# Designing an antibody against a Variovorax transporter

The target is a transporter from Variovorax, possibly just one domain of it.

Target sequence: MNPDIQLRHDVFAQLNWDPAVNACDVDVCVENGVVTLRGEVADEAQRQAAERAARRTEGLTTLQNRLIVRDSAGLHTLTQRTA

The starting binder is an antibody Fv with a heavy chain (HC) and a light chain (LC): VH: EVKLHQSGAELVNPGASVKISCKAPGYTFSIAIIEWVKQRPGHGLEWIGEIDIEDGETNYNEKFKDKATFTADTSSNTAYMQLSSLTSDDSAVYYCAKSYKPYWGQGTTVTVSS VL: DIELTQSPSSMYASLGERVTITCKASQDIGKMLNWFQQKPGKSPKTLIYHAKFLADGVPSRFSGSGSGQDYSLIISSLEFEDMGIYYCLQNKKRPFTFGGGTKLELK

A model of the two together, with the target as the first chain:
């Protein structure tokens, strides 16, 4: 099996197993052993939880966390900078 | 494939304590979450709780919080579960597990003499 | 605690038969439902995680489906090696809980 495909599957499994992580809108990309998390999560706690879960993957060496927090600038317009 | 290695079977007296070890080879132990599961014939599988090795945080099933204590030693890549005040209801096979991928221990049979 | 009710508790099936095992949760668990197979004297083996994703090394005849409170494990064409006990597990909310198990026996 292609090592990048296997690594992607293993990271995906860690994210979807961990109850601290809502991976519904998270995409896992792997190229040349570099794992990138993309998509959206509800808050910074979720973003950090996703990273910690992904790092539990055996064989992971390089991780780029590109997740966007859904309650950032878009949701901050709704909250009027009260965060 | 079994990648977690548990300590051997225990035959113990009522009221005693036992400490089960779970050795997890690999470089990810220091950031792992180790789950503990009990299996008795006729009672299925029960989640005892878990320990987050990175920060030592534990989560116990309320049913087991006065029975089980989790610890870990990162220098030896080993997690431990101590069971106290043993009764016949504690006779079971106990498993440790690490994540979804088949990283289950082989099980440790604890038999509490009647 | 979230209760999982597996059905049936036991069943007989013939080689090549399509087998369906169900797991009903007492509340919505958001697809945080996993399936395990256990053979006598062995540790449980993960088959399906997050309701529908096939774990590594698991044959493609296994599949999972469901959402909300209702989940199913399907074996499309039963093989002899599939005999054993199947458990569902929810890991949505602590304490994590298992279904009561389904014993699958050869007819």
């Amino acid at each position: 099996m292609n090592p990048d495909i296997q690594l992607r599957h293993d990271v995906f499994a860690q994210l979807n197993w961990d109850p601290a992580v809502n991976a519904c809108d998270v995409d896992v990309c792997v190229e040349n052993g570099v794992v990138t998390l993309r998509g959206e999560v509800a808050d910074e706690a979720q973003r950090q939880a996703a990273e910690r879960a992904a790092r539990r993957t055996e064989g992971l060496t390089t991780l780029q966390n590109r997740l966007i927090v859904r309650d950032s600038a878009g949701l901050h317009t709704l909250t009027q900078r009260t965060a | 494939e079994v990648k977690l290695h548990q300590s051997g079977a225990e035959l113990v007296n009522p009221g005693a304590s036992v400490k089960i070890s779970c050795k997890a080879p690999g470089y990810t132990f220091s950031i792992a979450i180790i789950e503990w599961v009990k299996q008795r014939p006729g009672h299925g599988l029960e989640w005892i709780g878990e320990i987050d090795i990175e920060d030592g945080e534990t989560n116990y099933n309320e049913k087991f919080k006065d029975k089980a204590t989790f610890t870990a030693d990162t220098s030896s890549n080993t997690a431990y579960m101590q069971l106290s005040s043993l009764t016949s209801d504690d006779s079971a096979v106990y498993y440790c597990a690490k994540s979804y991928k088949p990283y289950w221990g082989q099980g440790t049979t604890v038999t509490v003499s009647s | 605690d979230i209760e999982l009710t597996q059905s049936p508790s036991s069943m007989y099936a013939s080689l090549g038969e399509r087998v369906t095992i169900t797991c009903k949760a007492s509340q919505d668990i958001g697809k945080m439902l996993n399936w395990f197979q256990q053979k006598p004297g062995k540790s449980p083996k993960t088959l399906i995680y997050h309701a529908k994703f096939l774990a590594d090394g698991v044959p493609s005849r296994f599949s999972g489906s469901g959402s909300g409170q209702d989940y199913s494990l399907i074996i499309s064409s039963l093989e002899f090696e599939d005999m054993g006990i199947y458990y569902c597990l929810q890991n949505k909310k602590r304490p994590f809980t298992f279904g009561g198990g389904t014993k699958l026996e050869l007819k």

The site spans helical residues from Gln6 to Trp17 and Arg52 to Arg56, plus the loops that follow. Numbering is sequential along each chain, and residues without an HC or LC label belong to the target. All structures and outcomes here come from computation, not experiment.

## LC M32R

LC Met32, in CDR-L1, only grazes Asn16 through Pro19. What does arginine do here?

Result: The modelled interface improves, and this becomes the working design. LC Arg32 rests on Asn16 and hydrogen-bonds to the backbone of Asn16 and Val21. Its long, donor-rich side chain probably suits the exposed carbonyls.

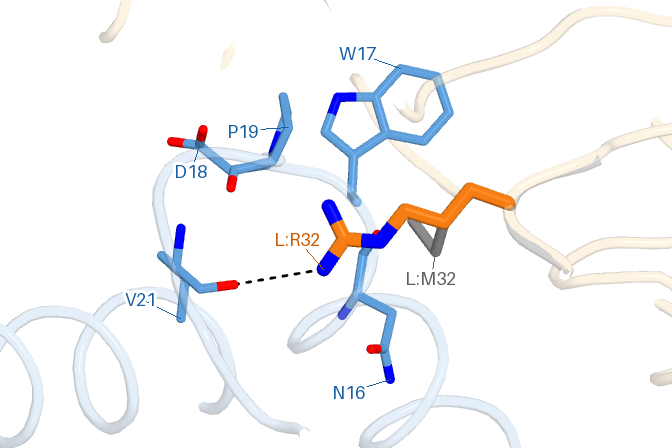
LC M32R beside Asn16 through Pro19 and Val21, with the old side chain gray, the new one orange and target residues blue. The close-ups each come from a single predicted structure, whose polar contacts are dashed; the text goes by what most predictions agree on, which may be fewer bonds.

## LC K92M/K93Y

Both CDR-L3 lysines merely brush Pro19. How do methionine and tyrosine compare?

Result: The modelled interface deteriorates sharply, leaving no reliable pose. Such faint original contacts do not explain the loss.

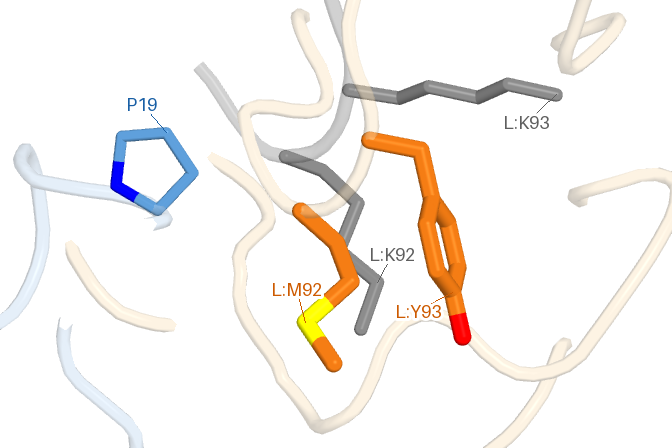
LC K92M/K93Y near Pro19.

## LC D56I/N91L

LC Asp56 lies against Gln6, while LC Asn91 hydrogen-bonds to the Asn16 and Trp17 backbone. What if both become hydrophobic?

Result: A large deterioration follows, with no dependable pose. Leucine cannot make those side-chain hydrogen bonds, which may contribute.

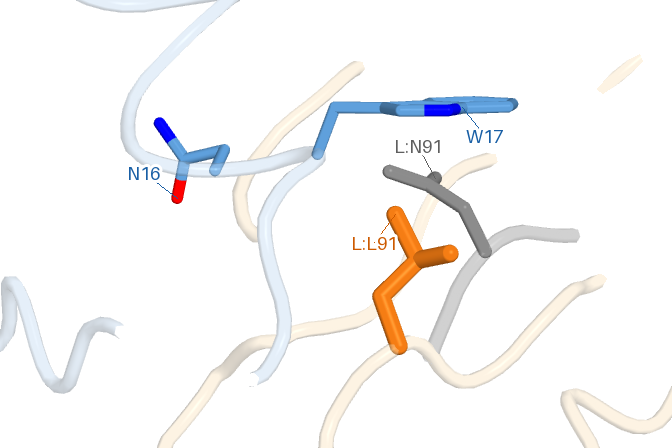
LC N91L with Asn16 and Trp17.

## HC S99R, LC F53Y

HC Ser99 touches Trp17 and bonds to it through its backbone; LC Phe53 lies against His9 and Phe12. What happens when both grow?

Result: The modelled interface deteriorates greatly, and placement becomes uncertain. Arginine may crowd Trp17 or repel Arg56, though neither change is isolated.

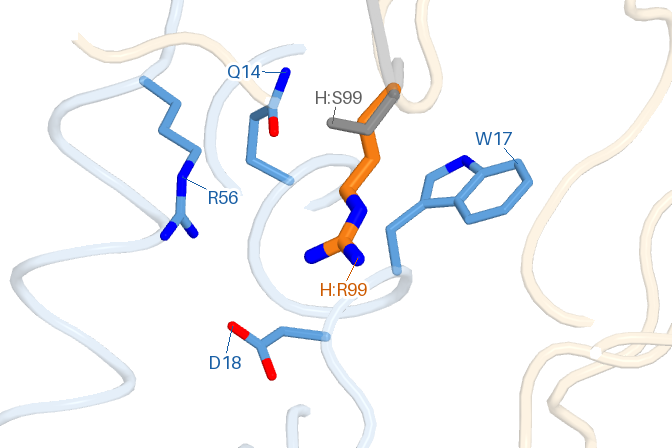
HC S99R among Gln14, Trp17, Asp18 and Arg56.

## HC Y27K/D55E, LC N91V

HC Tyr27 hydrogen-bonds to Glu58, HC Asp55 pairs with Arg52, and LC Asn91 holds the backbone around Trp17. How does replacing all three fare?

Result: The model deteriorates steeply and yields no trustworthy pose. Losing the LC Asn91 amide is again a possible cause.

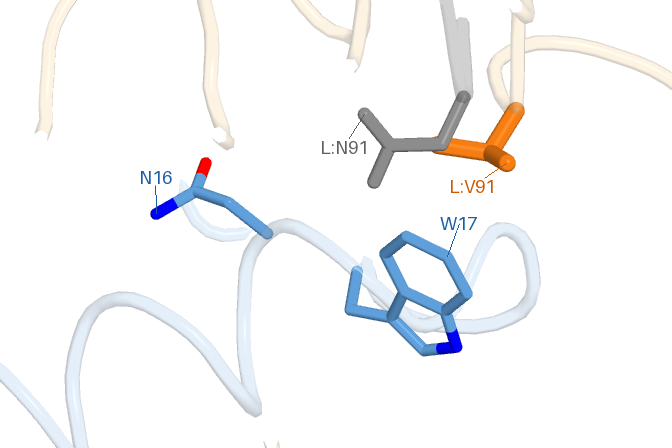
LC N91V with Asn16 and Trp17.

## LC R32I/N34D/F53R

LC Arg32 bonds to the target backbone, LC Asn34 skims Trp17, and LC Phe53 meets His9 and Phe12. What does rearranging the charges do?

Result: The modelled interface deteriorates badly, with no settled pose. Lost hydrogen bonds, a charge beside Trp17 and lost aromatic packing could each matter.

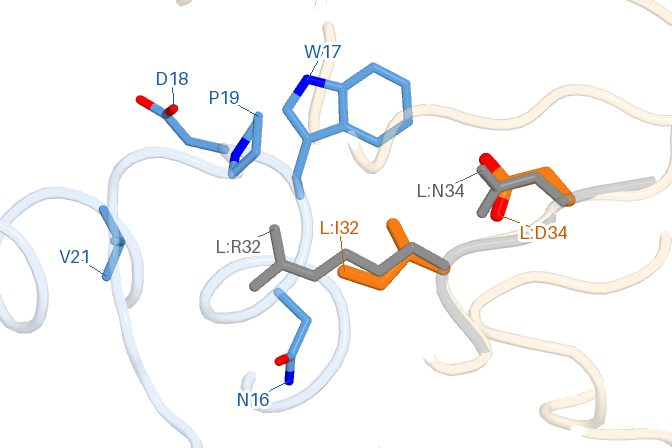
LC R32I/N34D beside Asn16 through Pro19 and Val21.

## HC I31Q/Y103D

HC Ile31 leans on Arg55, with a backbone bond to Arg56, and HC Tyr103 leans on Glu58. How do more polar replacements perform?

Result: The modelled interface deteriorates, and its pose is unclear. Glutamine may cover the hydrocarbon stem of Arg55 less well.

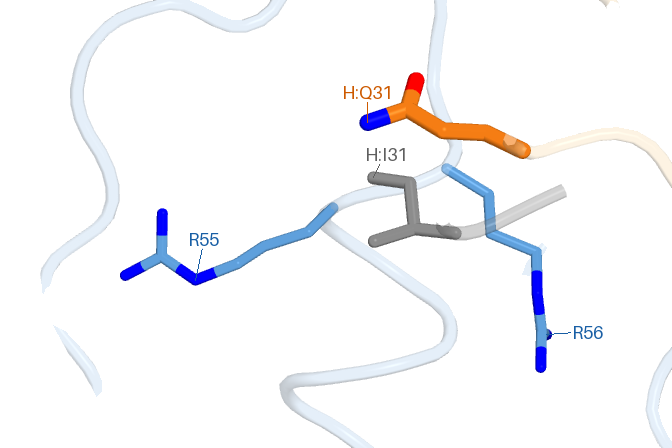
HC I31Q with Arg55 and Arg56.

## HC I31Q, LC F53L/K93V

HC Ile31 contacts Arg55, LC Phe53 contacts His9 and Phe12, and LC Lys93 hardly reaches Pro19. How does this combination compare?

Result: Again the model deteriorates and lacks a credible pose. The shared HC Gln31 is suspect, but so is the missing ring at LC 53.

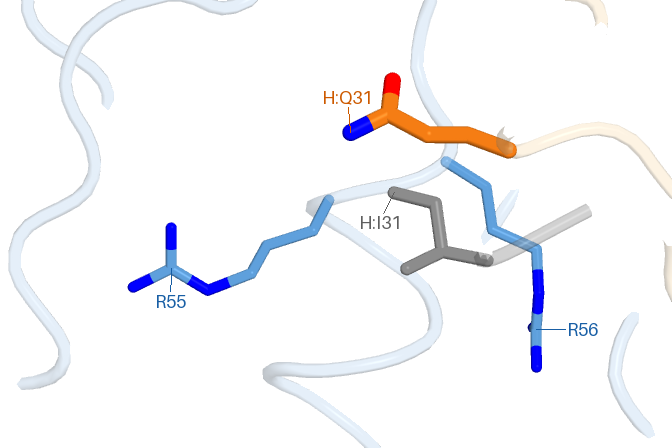
HC I31Q beside Arg55 and Arg56.

## LC Y49H/K93S

Framework residue LC Tyr49 covers His9 and Ala13 and hydrogen-bonds to Asp10; LC Lys93 grazes Pro19. What do smaller side chains do?

Result: The modelled interface deteriorates. LC His49 keeps only Ala13, and LC Ser93 makes no lasting contact. Histidine's shorter reach is a likely factor.

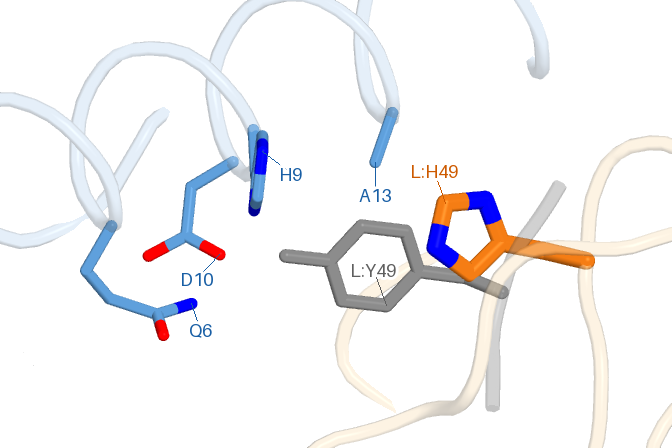
LC Y49H with Gln6, His9, Asp10 and Ala13.

## HC E35S/D52K

HC Glu35 hydrogen-bonds to Trp17, and HC Asp52 forms salt bridges with Arg52 and Arg56. What follows from removing both acids?

Result: The modelled interface holds about level, so the working design stays. HC Ser35 scarcely reaches Trp17, but HC Lys52 pairs with Asp18, perhaps offsetting the losses.

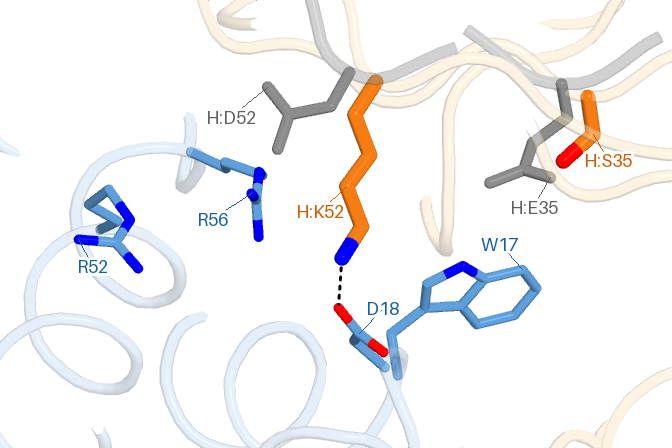
HC E35S/D52K with Trp17, Asp18, Arg52 and Arg56.

## LC R32M/F53Y

LC Arg32 bonds to the Asn16 and Val21 backbone, and LC Phe53 touches His9 and Phe12. What if methionine returns alongside a tyrosine?

Result: The modelled interface deteriorates, without a firm pose. This fits the earlier gain from arginine alone, so tyrosine need not be responsible.

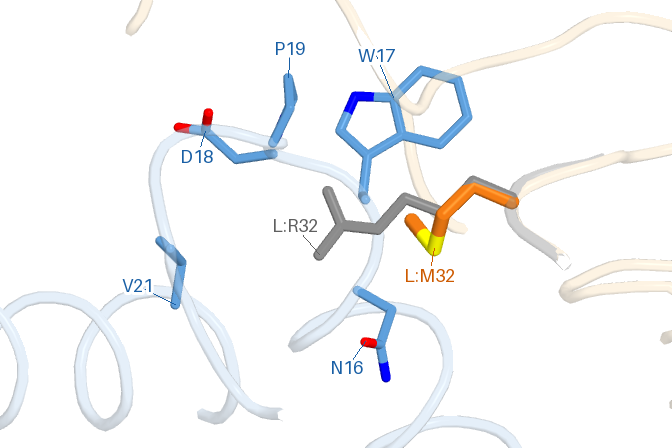
LC R32M beside Asn16 through Pro19 and Val21.

## HC K98N, LC F53V

HC Lys98 forms a salt bridge with Glu58, and LC Phe53 rests on His9 and Phe12. How does shortening both turn out?

Result: The deterioration is large, and no convincing pose emerges. Either the lost charge or the lost ring could explain it.

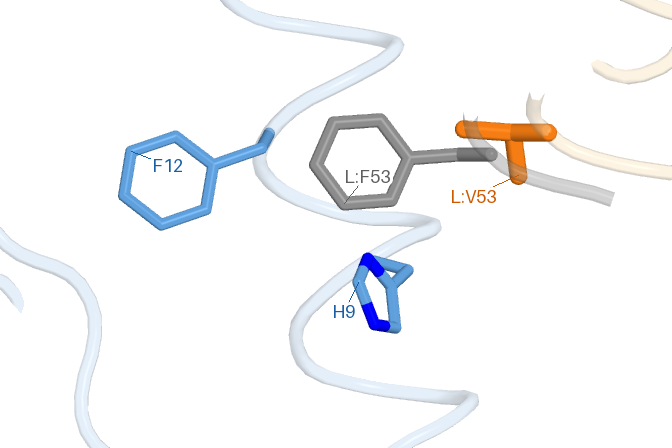
LC F53V with His9 and Phe12.

## HC I33Y/Y100F, LC L89I

HC Ile33 touches Arg56, and LC Leu89 touches Trp17. HC Tyr100 lies along Ala13 and Gln14 and hydrogen-bonds to Asp10. What do these changes bring?

Result: The modelled interface deteriorates heavily, its geometry unresolved. Phenylalanine lacks the hydroxyl to bond with Asp10, though the other changes may disturb packing.

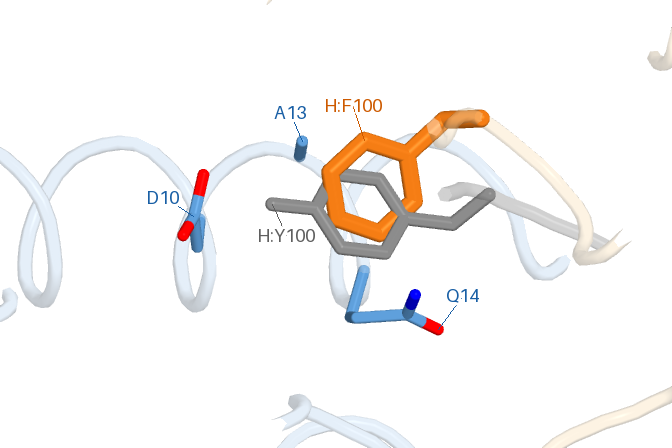
HC Y100F with Asp10, Ala13 and Gln14.

## HC K101P/P102Q

In CDR-H3, HC Lys101 pairs with Asp10 and touches Glu58, while HC Pro102 has no stable contact. What does moving the proline do?

Result: The modelled interface improves, and both changes carry forward. HC Pro101 sits against Trp17, HC Gln102 grazes Asp10, and HC Thr28 regains a bond to Glu58. A reshaped loop may outweigh the lost salt bridge.

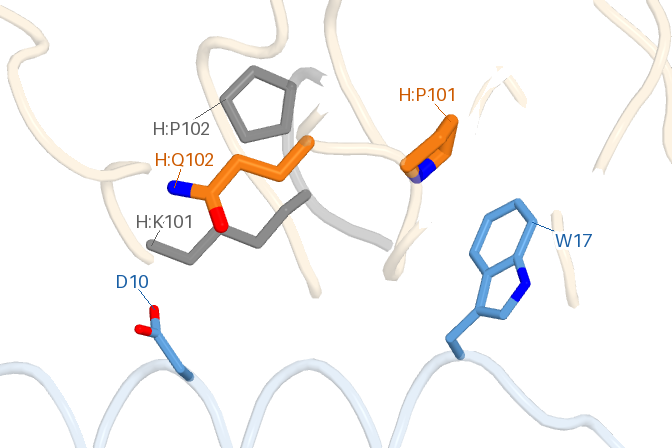
HC K101P/P102Q with Asp10 and Trp17.

## HC S99D/Y103D

HC Ser99 now hydrogen-bonds to Gln14, and HC Tyr103 rests on Glu58. How are two aspartates received?

Result: The modelled interface improves, giving a new working design with a shifted pose. HC Asp99 forms a salt bridge with Arg56, plausibly driving the gain, while HC Asp103 makes no persistent contact.

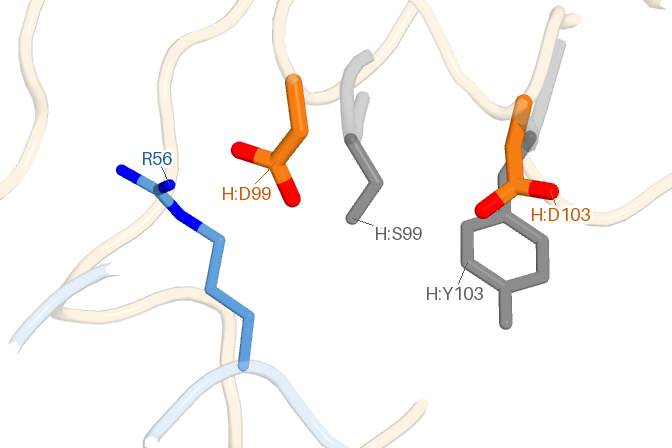
HC S99D/Y103D with Arg56.

## HC Y100I, LC F53M

HC Tyr100 now lies on Asp18 and Pro19, and LC Phe53 on Phe12 and Asn16. What if both become aliphatic?

Result: The modelled interface deteriorates markedly, and the pose moves again. HC Ile100 meets Trp17 instead, and LC Met53 only skims His9 and Phe12. Flat rings probably cover these surfaces better.

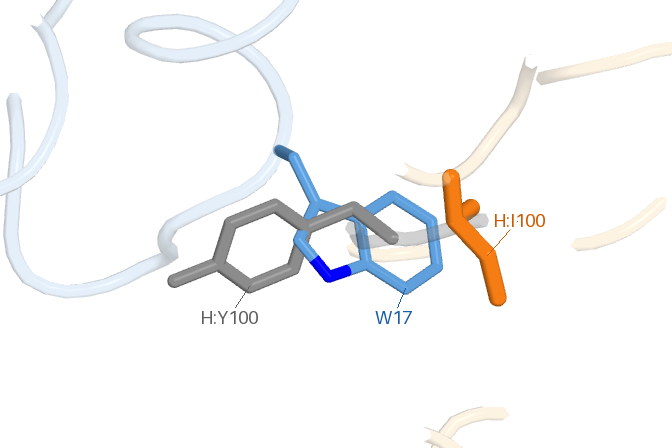
HC Y100I with Trp17.

## HC I31L/D103Y, LC F53Y

HC Ile31 contacts Arg55 and Arg56 and bonds through its backbone to Arg52 and Arg56. HC Asp103 has no steady partner, and LC Phe53 covers Phe12 and Asn16. How does this candidate fare?

Result: The modelled interface improves greatly, and all three changes are kept. HC Leu31 retains the Arg55 packing and Arg56 bond, HC Tyr103 brushes Gln14, and LC Tyr53 preserves the ring's contacts. HC Asp99 loses its salt bridge, but HC Tyr27 and HC Thr28 gain bonds to Glu58, and HC Thr28 another to Arg56. CDR-H1 may be better seated, though no single change can take the credit.

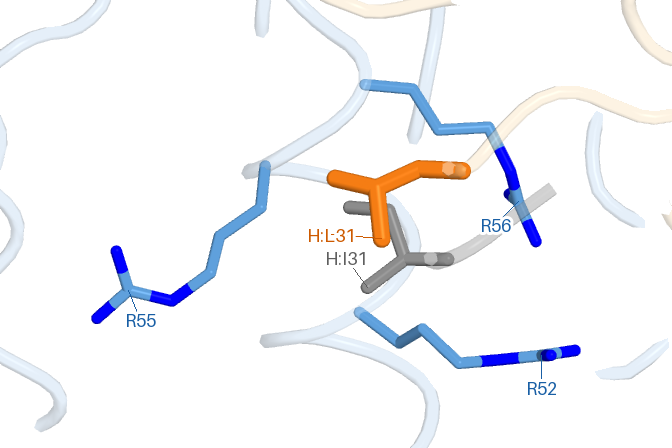
HC I31L with Arg52, Arg55 and Arg56.

## LC N34M

LC Asn34 sits against Trp17. What does a longer, nonpolar side chain do?

Result: The modelled interface deteriorates sharply. LC Met34 still touches Trp17, but HC Tyr100 loses that contact and HC Asp99 loses its bond to Gln14. The extra length may crowd the pocket.

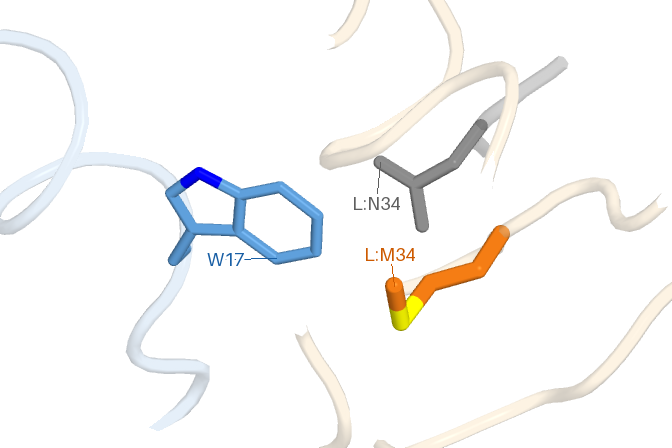
LC N34M with Trp17.

## What the target favors

The best design carries HC I31L/S99D/K101P/P102Q and LC M32R/F53Y. Its modelled interface is confidently placed and far better than the starting one.

Final sequence: VH: EVKLHQSGAELVNPGASVKISCKAPGYTFSLAIIEWVKQRPGHGLEWIGEIDIEDGETNYNEKFKDKATFTADTSSNTAYMQLSSLTSDDSAVYYCAKDYPQYWGQGTTVTVSS VL: DIELTQSPSSMYASLGERVTITCKASQDIGKRLNWFQQKPGKSPKTLIYHAKYLADGVPSRFSGSGSGQDYSLIISSLEFEDMGIYYCLQNKKRPFTFGGGTKLELK

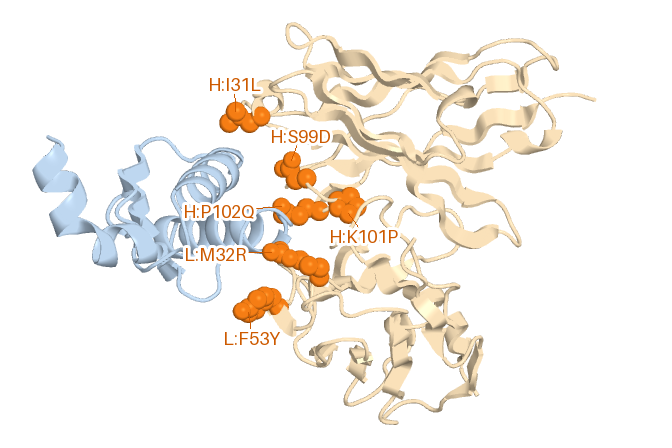
The final complex, with the target pale blue, the binder pale orange and the changed side chains as orange spheres.

The predictions favor enclosing Trp17 with HC Tyr100 and HC Gln102, along with LC Asn34, LC Phe36, LC Thr46 and LC Tyr49. The nearby target backbone suits hydrogen-bond donors, especially LC Arg32 and probably LC Asn91. An aromatic ring at LC 53 suits Phe12 and Asn16.

Across the site, the models favor an aliphatic side chain at HC 31 against Arg55, and hydrogen bonds from HC Thr28 to Arg56 and Glu58. HC Asp99 bonds to Gln14, while HC Asp52 and HC Glu54 pair with Arg52, although individual salt bridges appear exchangeable.

The predictions argue most directly against methionine at LC 32 or LC 34. More tentatively, because these changes came in groups, they disfavor hydrophobic residues at LC 91, glutamine at HC 31, arginine at HC 99, and giving up tyrosine at HC 100 or LC 49, or the ring at LC 53.